# Interface changes in a minibinder against a bacterial N-acetyltransferase domain-containing protein

The target was a bacterial N-acetyltransferase domain-containing protein.

Target sequence: MHARTRRSQHLVRIRHITRDDPLYEQEVALRTAVLLTPIGYTFEDYLKLAPGREEQCEHFVAVIDHPSGERVVGTATLFISDDDNGEKIGKVQQVCVDPQRQGEGIGRKLMIAIEARGFGELALSSLYCHAQLEAMPFYGRLGWSSDDKVFLEAGIEHKKMFIAAPKPAETE

Starting binder sequence: MRTIEELREEVRRMARSLVGDLQNIFDAFPFESQEERAEAFKKFKKEFEALLRELDERERRER

Modelled complex:
């Protein structure tokens, strides 16, 4: 029951890391356990299927303090590319949260940090993801919009979810 | 009956779909969606491997 452990949400911090950070090993372990092992893949299998992608992404981890040191409890990656108009955009991928800590707002904190990075530091025009349908309410609560088109990836229904950079609606 | 090139293109499409889905994993609020996702991936993987075996057999026959 989470009601009596709400102070743990105050301890979660988001870190923007590179793959040489000591926390990266924990990021890989969490992604493997949550995203890959249930479907029979290792992280090495993932790297072979997506060559070059891991090196090109920006990595975000949610961490808590633990007696043994910082512990990764959530992940997300940001892949930067250009849209058809040459504007820089970002794709959010590999989002996962420790199953024992869901419902604590960790995913929201990761997404806020990615928006701050993408819009505030990188001047991206938009962010998007391909969300499984059951995940759409999460992105909707963050203010993301959905495309109308449902599509299949690996036999699973998805929609594109996206958010445009905040405009200074009135610069004056 | 599909040609060898049509089989290769379907293998490429399924591989890209699998990679895309592996890249698009999401923070989920019920663990049920994680289990349902795992079952869908297992079914897809089985179909993909069957297609790979069919392609290998056809290429061996035609060299």
């Amino acid at each position: 029951m989470h009601a009596r452990t709400r102070r743990s949400q105050h301890l979660v911090r988001i870190r923007h890391i590179t793959r040489d950070d000591p926390l990266y090993e924990q990021e890989v372990a969490l992604r493997t356990a949550v995203l890959l092992t249930p479907i029979g893949y290792t992280f090495e299998d993932y790297l072979k299927l997506a060559p070059g992608r891991e090196e090109q992404c920006e990595h975000f981890v949610a961490v808590i303090d633990h007696p043994s040191g910082e512990r990764v409890v959530g992940t997300a990656t940001l892949f930067i590319s250009d849209d058809d108009n040459g504007e820089k955009i970002g794709k959010v991928q590999q989002v996962c949260v420790d199953p024992q800590r869901q419902g604590e707002g960790i995913g929201r904190k990761l997404m806020i940090a990615i928006e701050a990075r993408g819009f505030g530091e990188l001047a991206l025009s938009s962010l998007y993801c391909h969300a499984q349908l059951e995940a759409m309410p999460f992105y909707g609560r963050l203010g993301w919009s959905s495309d109308d088109k449902v599509f299949l990836e690996a036999g699973i229904e998805h929609k594109k979810m996206f958010i445009a950079a905040p405009k200074p609606a009135e610069t004056e | 009956m599909r040609t060898i090139e049509e089989l290769r293109e379907e293998v490429r499409r399924m591989a890209r779909s699998l990679v895309g889905d592996l890249q698009n994993i999401f923070d989920a609020f019920p663990f049920e969606s994680q289990e349902e996702r795992a079952e869908a991936f297992k079914k897809f993987k089985k179909e993909f491997e069957a297609l790979l075996r069919e392609l290998d057999e056809r290429e061996r026959r035609e060299r």

All structures and binding effects described here were predicted by computation, and none was measured.

## The second helix

The first variant, Ala40→Phe/Phe41→Tyr, was far less likely to bind than the starting binder, by the model. Binder Ala40 had rested against target Ile156, and Phe41 against target Ile39 and Ala154. The variant could not be placed reliably, perhaps because these nonpolar sites lacked room for an added ring or hydroxyl.

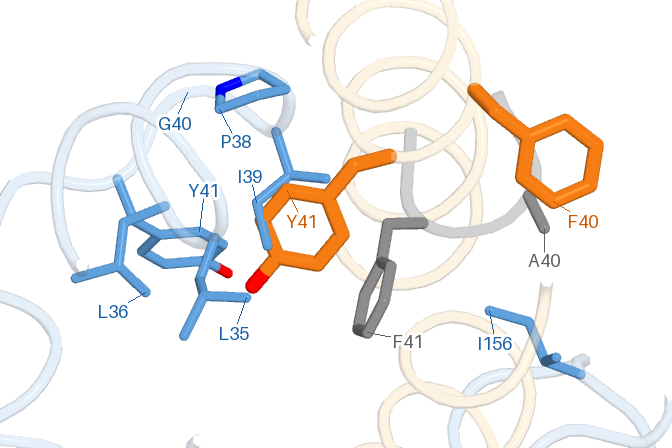
Ala40→Phe/Phe41→Tyr is overlaid on the earlier pose near target Ile39, Tyr41 and Ile156, with old side chains gray, new ones orange and target residues blue. The close-ups each come from a single predicted structure, whose polar contacts are dashed; a bond that most other predictions lack is treated as absent in the text.

Lys42→Trp/Phe48→Tyr, also made from the starting binder, gave a large predicted loss. Neither original residue had kept steady contact with the target, and no dependable complex emerged, so the contacts left this result unexplained.

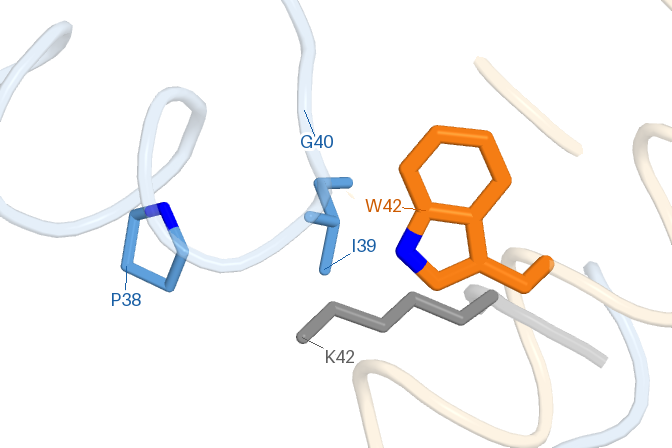
Lys42→Trp is shown near target Pro38, Ile39 and Gly40.

## The first helix and adjoining loop

Asp21→Leu/Asn24→Asp, in the first helix, produced a large predicted gain and became the parent sequence for subsequent swaps. Binder Leu21 gave up a hydrogen bond to target His158, but removed a negative charge beside target Glu153 and reached the hydrophobic Ile156. Binder Asp24 formed a salt bridge with target Lys91 and a hydrogen bond to His130, although it too lay near Glu153. Either swap could have supplied the benefit.

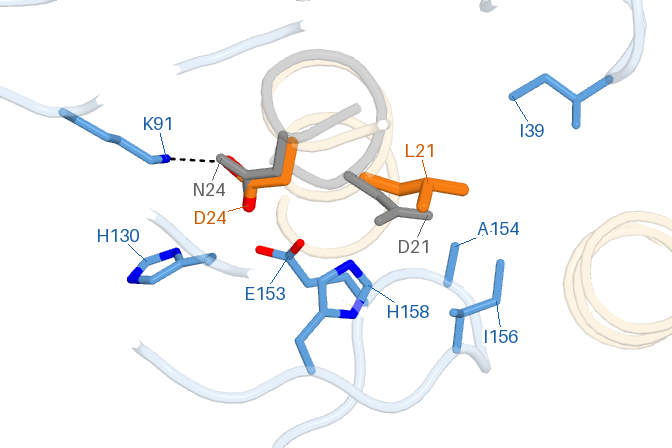
Asp21→Leu/Asn24→Asp is shown among target Lys91, His130, Glu153, Ile156 and His158.

With Phe26→His/Phe44→Asp, the model judged binding far less likely. The binder's loop residue Phe26 had nestled among target Val95, Ala135, Phe138 and Tyr139, while Phe44, on its second helix, covered target Ala154. No reliable arrangement was found, possibly because both hydrophobic contacts were made polar at once.

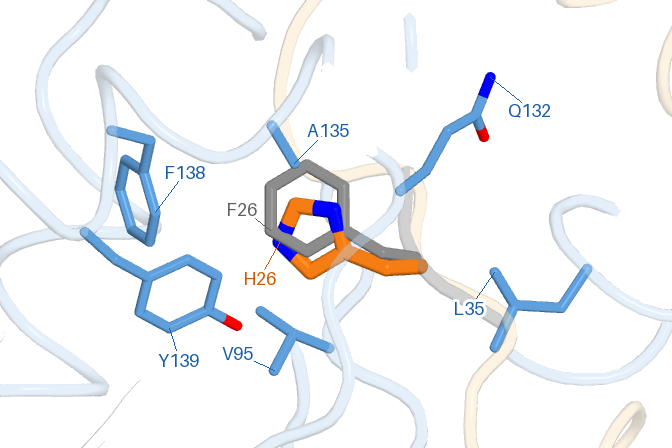
Phe26→His is shown beside target Val95, Ala135, Phe138 and Tyr139.

Leu21→Phe/Gln23→Lys left predicted binding essentially unchanged and was not kept. The binder's new ring extended to target Ile39 and His158, whereas its Lys23 brought a like charge near target Arg53 and lost the backbone hydrogen bond to Gln94. These effects may have cancelled, or each may have been small.

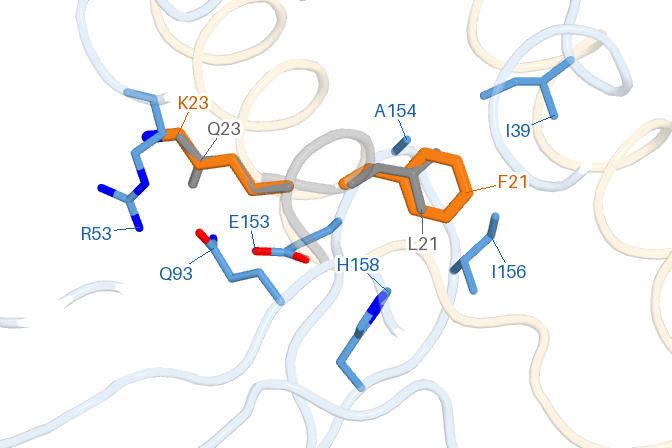
Leu21→Phe/Gln23→Lys is shown with target Ile39, Arg53, Gln93 and His158.

Asp27→Glu/Glu36→Asp made no appreciable predicted difference, and the parent sequence stayed. In the binder's loop, Glu27 preserved the backbone hydrogen bonds to target Val95, Val97 and Gln102 while losing the side-chain bond to Gln102, suggesting that the main chain mattered more here. Binder position 36, on the second helix, had no lasting contact in either form.

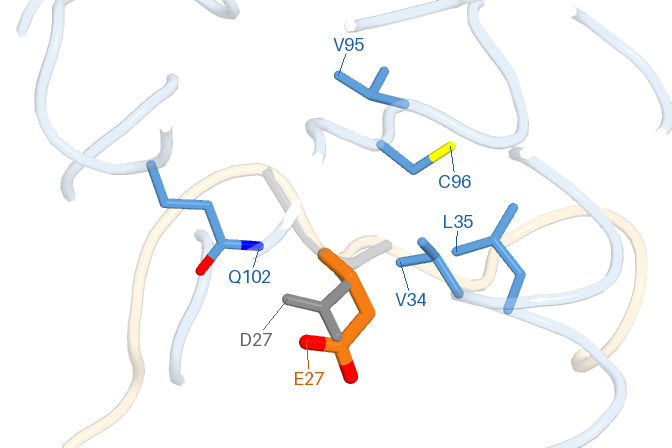
Asp27→Glu is shown near target Val34, Leu35, Val95 and Gln102.

Gln23→Asp/Ala28→Ile brought a large predicted loss. Binder Asp23 gained a salt bridge with target Arg53, but Ile28 no longer settled against target Val95, Cys96 and Val97 as alanine had. Neighbouring binder Asp27 also lost hydrogen bonds to target Val97 and Gln102. Isoleucine may have been bulky enough to displace the loop.

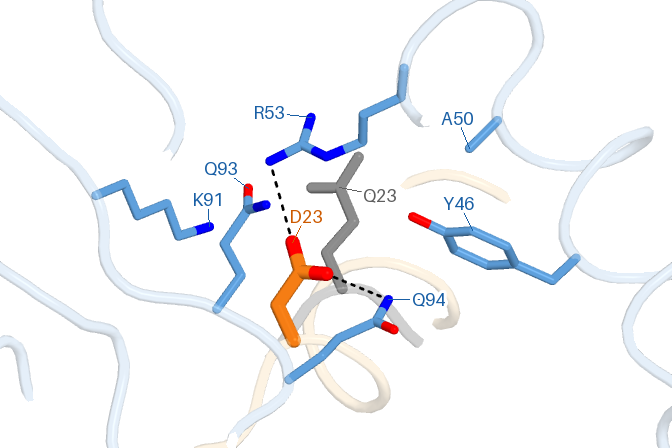
Gln23→Asp is shown with target Tyr46, Arg53, Gln93 and Gln94.

The Leu18→Ile/Ile25→Leu variant was about as likely to bind as the parent sequence, by the model, and was set aside. On the binder's first helix, Ile18 only grazed target Tyr41, which leucine had met more fully. In its loop, Leu25 stayed against target Leu35 and Ile39 and added a backbone hydrogen bond to Gln94.

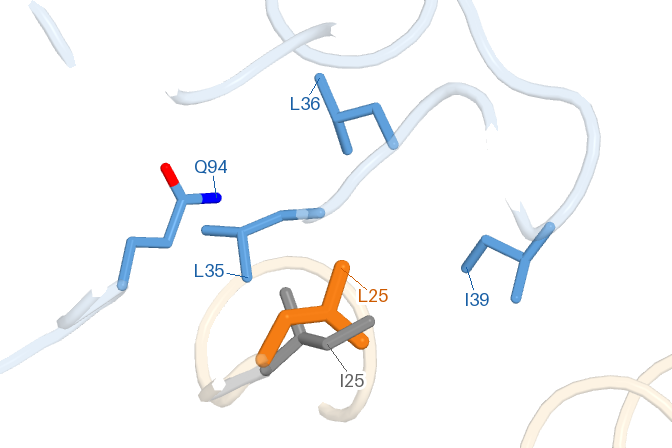
Ile25→Leu is shown beside target Leu35, Ile39 and Gln94.

Gln23→Asn/Ala28→Val yielded a predicted gain and became the new parent sequence. The binder's shorter Asn23 left target Arg53, hydrogen-bonded to Tyr46 and retained the backbone bond to Gln94. Binder Val28 remained against target Val95 and Val97 and reached Phe138. Valine plausibly fitted where the larger isoleucine had not, although neither swap was tested alone.

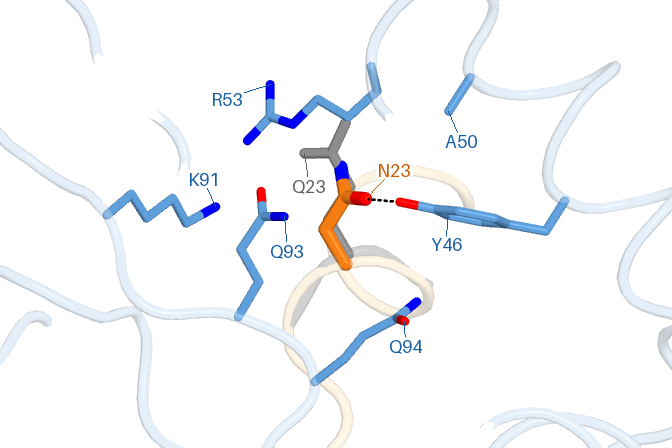
Gln23→Asn is shown among target Tyr46, Arg53, Gln93 and Gln94.

## The loop and its flanking helices

Glu32→Asp/Arg37→Ser was less likely to bind, according to the model. Binder loop residues 32 and 33 lost their backbone hydrogen bonds to target Glu134. On the second helix, binder Ser37 still touched target Ile156 but could not keep arginine's salt bridge to Glu134. The combined loosening around that glutamate may explain the result.

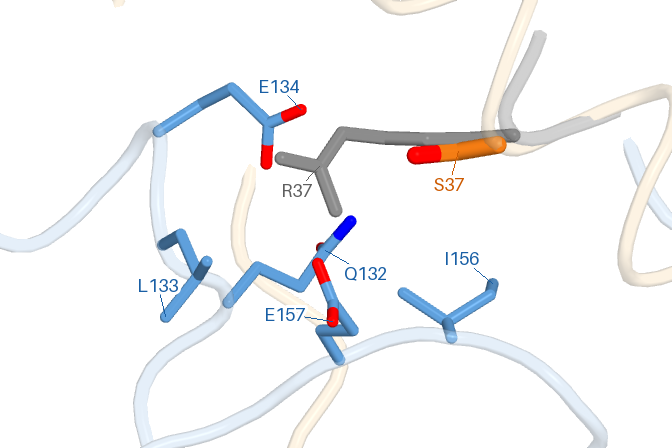
Arg37→Ser is shown near target Gln132, Glu134 and Ile156.

For Ile25→Leu/Phe26→Glu, the prediction hardly moved, and neither swap was retained. Binder Leu25 again bonded to the backbone of target Gln94, while binder Asn23 lost its own bond there. Binder Glu26 exchanged part of the ring's hydrophobic contact for hydrogen bonds to target Tyr139 and the Gln132 backbone. The site apparently accepted a polar group that found partners.

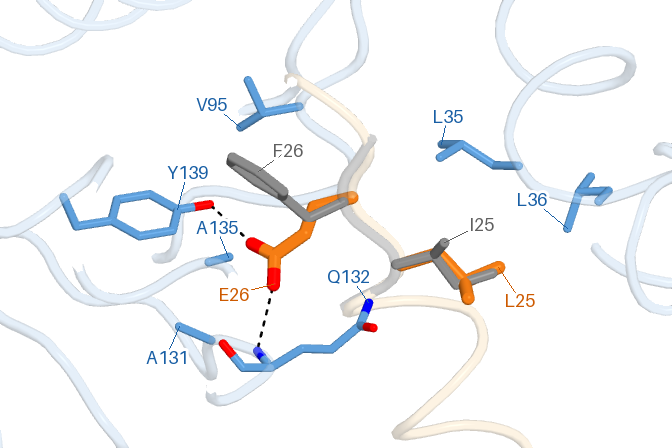
Ile25→Leu/Phe26→Glu is shown with target Leu35, Gln132, Ala135 and Tyr139.

Val19→Met/Phe29→Leu led to a large predicted loss. Binder Val19, on the first helix, had leaned on target Leu49, while the loop's Phe29 only brushed target Gln102, Glu134, Ala135 and Phe138. The variant had no trustworthy placement, and these modest contacts did not reveal why.

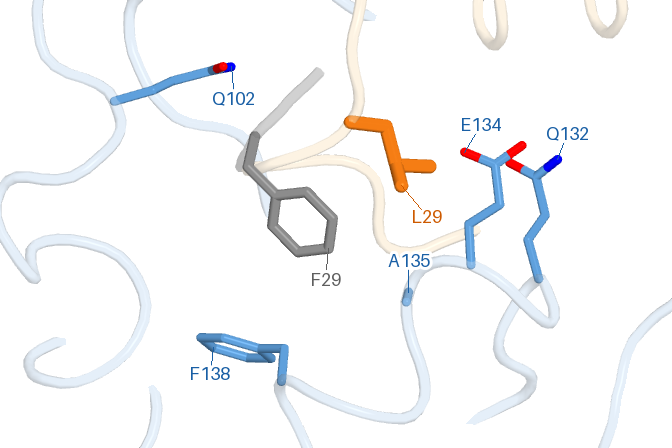
Phe29→Leu is shown near target Gln102, Glu134, Ala135 and Phe138.

Ile25→Lys/Arg37→Leu made binding more likely, by the model, and both swaps entered the parent sequence. Binder Lys25 lay against target Leu35 and Ile39, presumably through its hydrocarbon stem, and added a backbone hydrogen bond to Gln94. Binder Leu37 gave up the salt bridge to target Glu134 but offered Ile156 a wholly nonpolar neighbour, and binder Phe29 settled onto target Phe138. The bridge was evidently dispensable. Since Leu25 had made the same backbone bond in variants without a gain, that bond alone was an unlikely explanation.

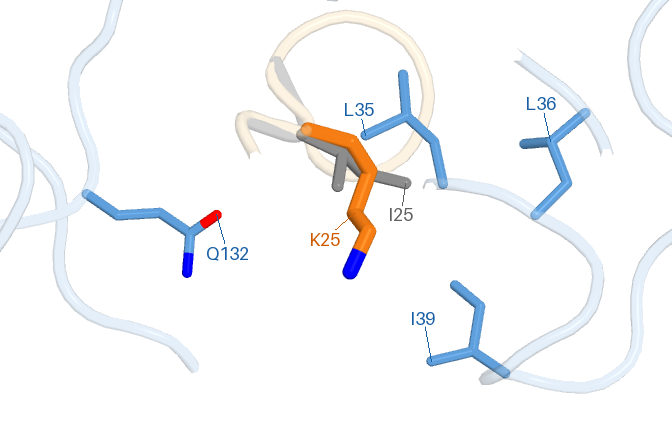
Ile25→Lys is shown beside target Leu35, Ile39 and Gln132.

Leu21→Gly/Asp24→Glu resulted in a large predicted loss, with no well-defined complex. Glycine removed the binder side chain that had covered target Glu153, Ala154 and Ile156, and it may also have destabilized the helix. The binder's longer Glu24 might have fitted poorly between target Lys91 and Glu153.

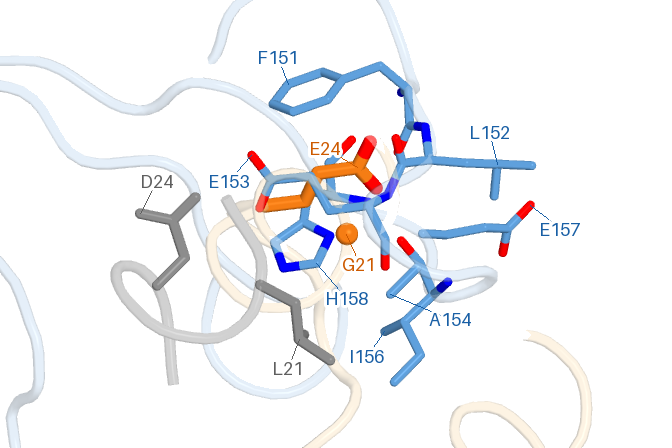
Leu21→Gly/Asp24→Glu is overlaid on the earlier pose near target Glu153, Ala154, Ile156 and His158.

The Leu18→Val/Phe31→His variant was far less likely to bind in the model. Binder Val18 still met target Tyr41, but His31 in the loop lost phenylalanine's contacts with target Gln132, Glu134 and Ala135. The backbone bond from binder Glu32 to target Glu134 also disappeared. This pattern pointed toward position 31 without isolating it.

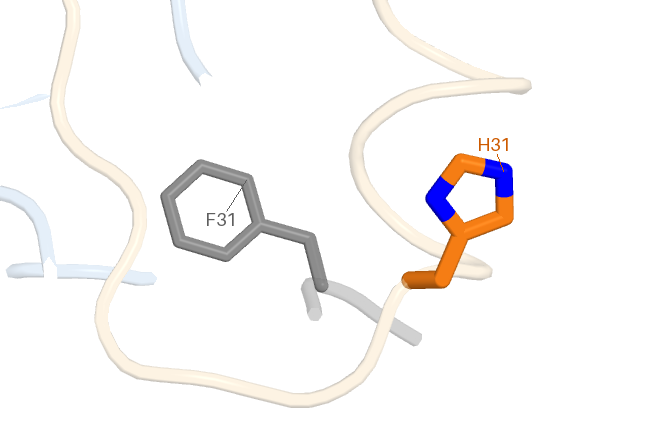
Phe31→His is shown with the old binder overlaid on the new pose and no target residue close enough to draw.

With Asp27→Gly/Val28→Phe came a large predicted loss. Both original binder residues had lain along target Val95 and Val97, with Asp27 pairing backbone to backbone, and the variant could not be positioned with confidence. Glycine may have made the loop too flexible, while phenylalanine may have exceeded the size limit suggested by Ile28.

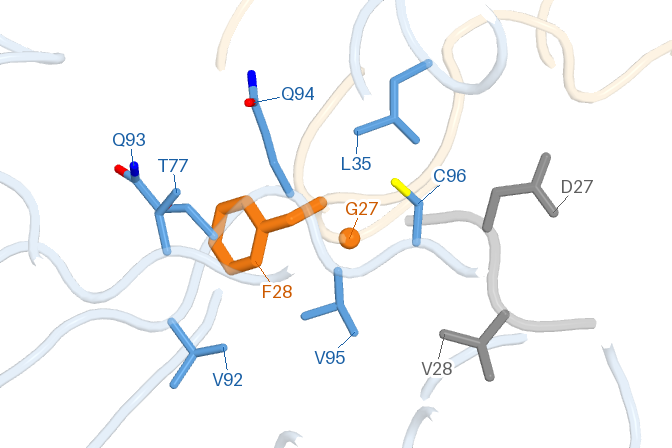
Asp27→Gly/Val28→Phe is overlaid on the earlier pose near target Leu35, Gln94, Val95 and Cys96.

Lys25→Trp/Phe31→Ser made binding much less likely, by the model. Binder Trp25 reached further, to target Gln132 and Ile156, but lacked the backbone bond to Gln94. Binder Ser31 replaced the ring's broad contact with a hydrogen bond to target Glu134, and binder Leu18 and Phe29 slipped from target Tyr41 and Phe138, respectively. Both the bulkier tryptophan and the missing Phe31 could have contributed.

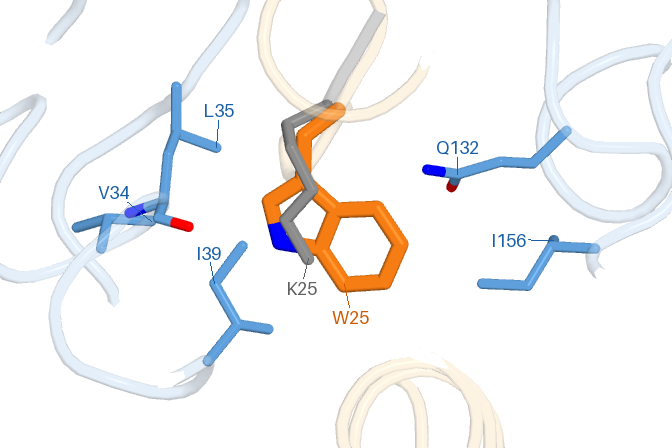
Lys25→Trp is shown among target Leu35, Ile39, Gln132 and Ile156.

Gly20→Asn/Leu21→Phe was neutral in the prediction and was not adopted. On the binder's first helix, Asn20 made fuller contact with target Glu153, and Phe21 again reached target Ile39 and His158. The extra contact brought no evident advantage, suggesting that leucine was already large enough.

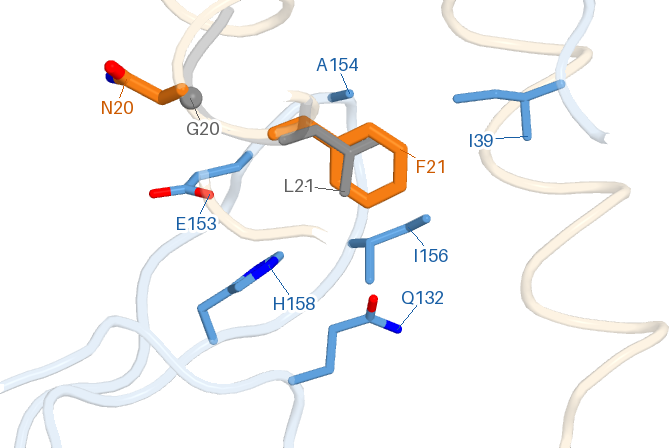
Gly20→Asn/Leu21→Phe is shown with target Ile39, Glu153, Ile156 and His158.

Leu18→Phe/Ser33→Arg incurred a large predicted loss. Binder Leu18 had rested on target Tyr41, and Ser33 in the loop had hydrogen-bonded to target Glu134 through both backbone and side chain. Although arginine could in principle pair with glutamate, no credible complex appeared, perhaps because one or both replacements were too large.

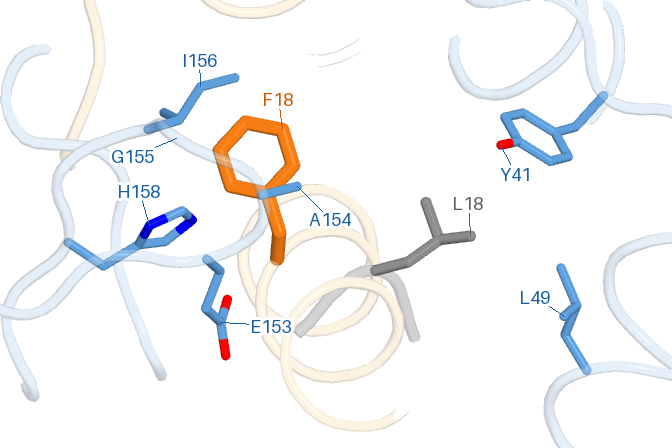
Leu18→Phe is overlaid on the earlier pose near target Tyr41, Leu49 and Ala154.

## The complete interface

The best design carried Asp21→Leu/Gln23→Asn/Asn24→Asp/Ile25→Lys/Ala28→Val/Arg37→Leu. By the model, it was far more likely to bind than the starting binder, and its interface was predicted with confidence.

Final binder sequence: MRTIEELREEVRRMARSLVGLLNDKFDVFPFESQEELAEAFKKFKKEFEALLRELDERERRER

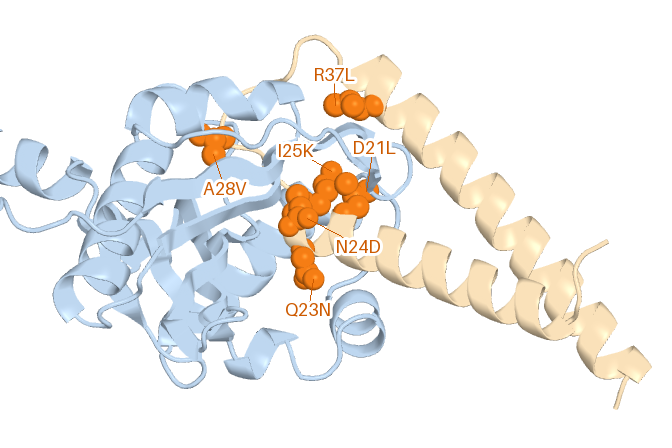
The whole final complex is shown with the target pale blue, the binder pale orange and the side chains that differ from the start as orange spheres.

Because swaps came in pairs, preferences at single positions remained inferences. On the binder's first helix, the predictions favored leucine or phenylalanine at 21 against target Ala154 and Ile156, a short amide at 23 toward target Tyr46, and aspartate at 24 beside target Lys91. On the second helix, they favored leucine at 37 against target Ile156 and retention of binder Ala40, Phe41 and Phe44.

In the loop, the predictions favored backbone hydrogen bonds to target Gln94, Val95 and Val97, an aliphatic stem at binder position 25 and a small hydrophobic residue at 28. They also favored keeping binder Phe31, Glu32 and Ser33 around target Glu134. Binder position 26 accepted phenylalanine or a hydrogen-bonding glutamate, and 27 accepted either acidic residue.

The changes to avoid, judging by the predicted losses, included glycine at binder positions 21 or 27, replacement of Phe31, and added bulk at 18, 28, 33 or 40, along with tryptophan at 25. A new salt bridge or wider contact did not rescue predicted binding in variants whose loop lost its backbone pairing with the target and its neighbouring hydrophobic contacts.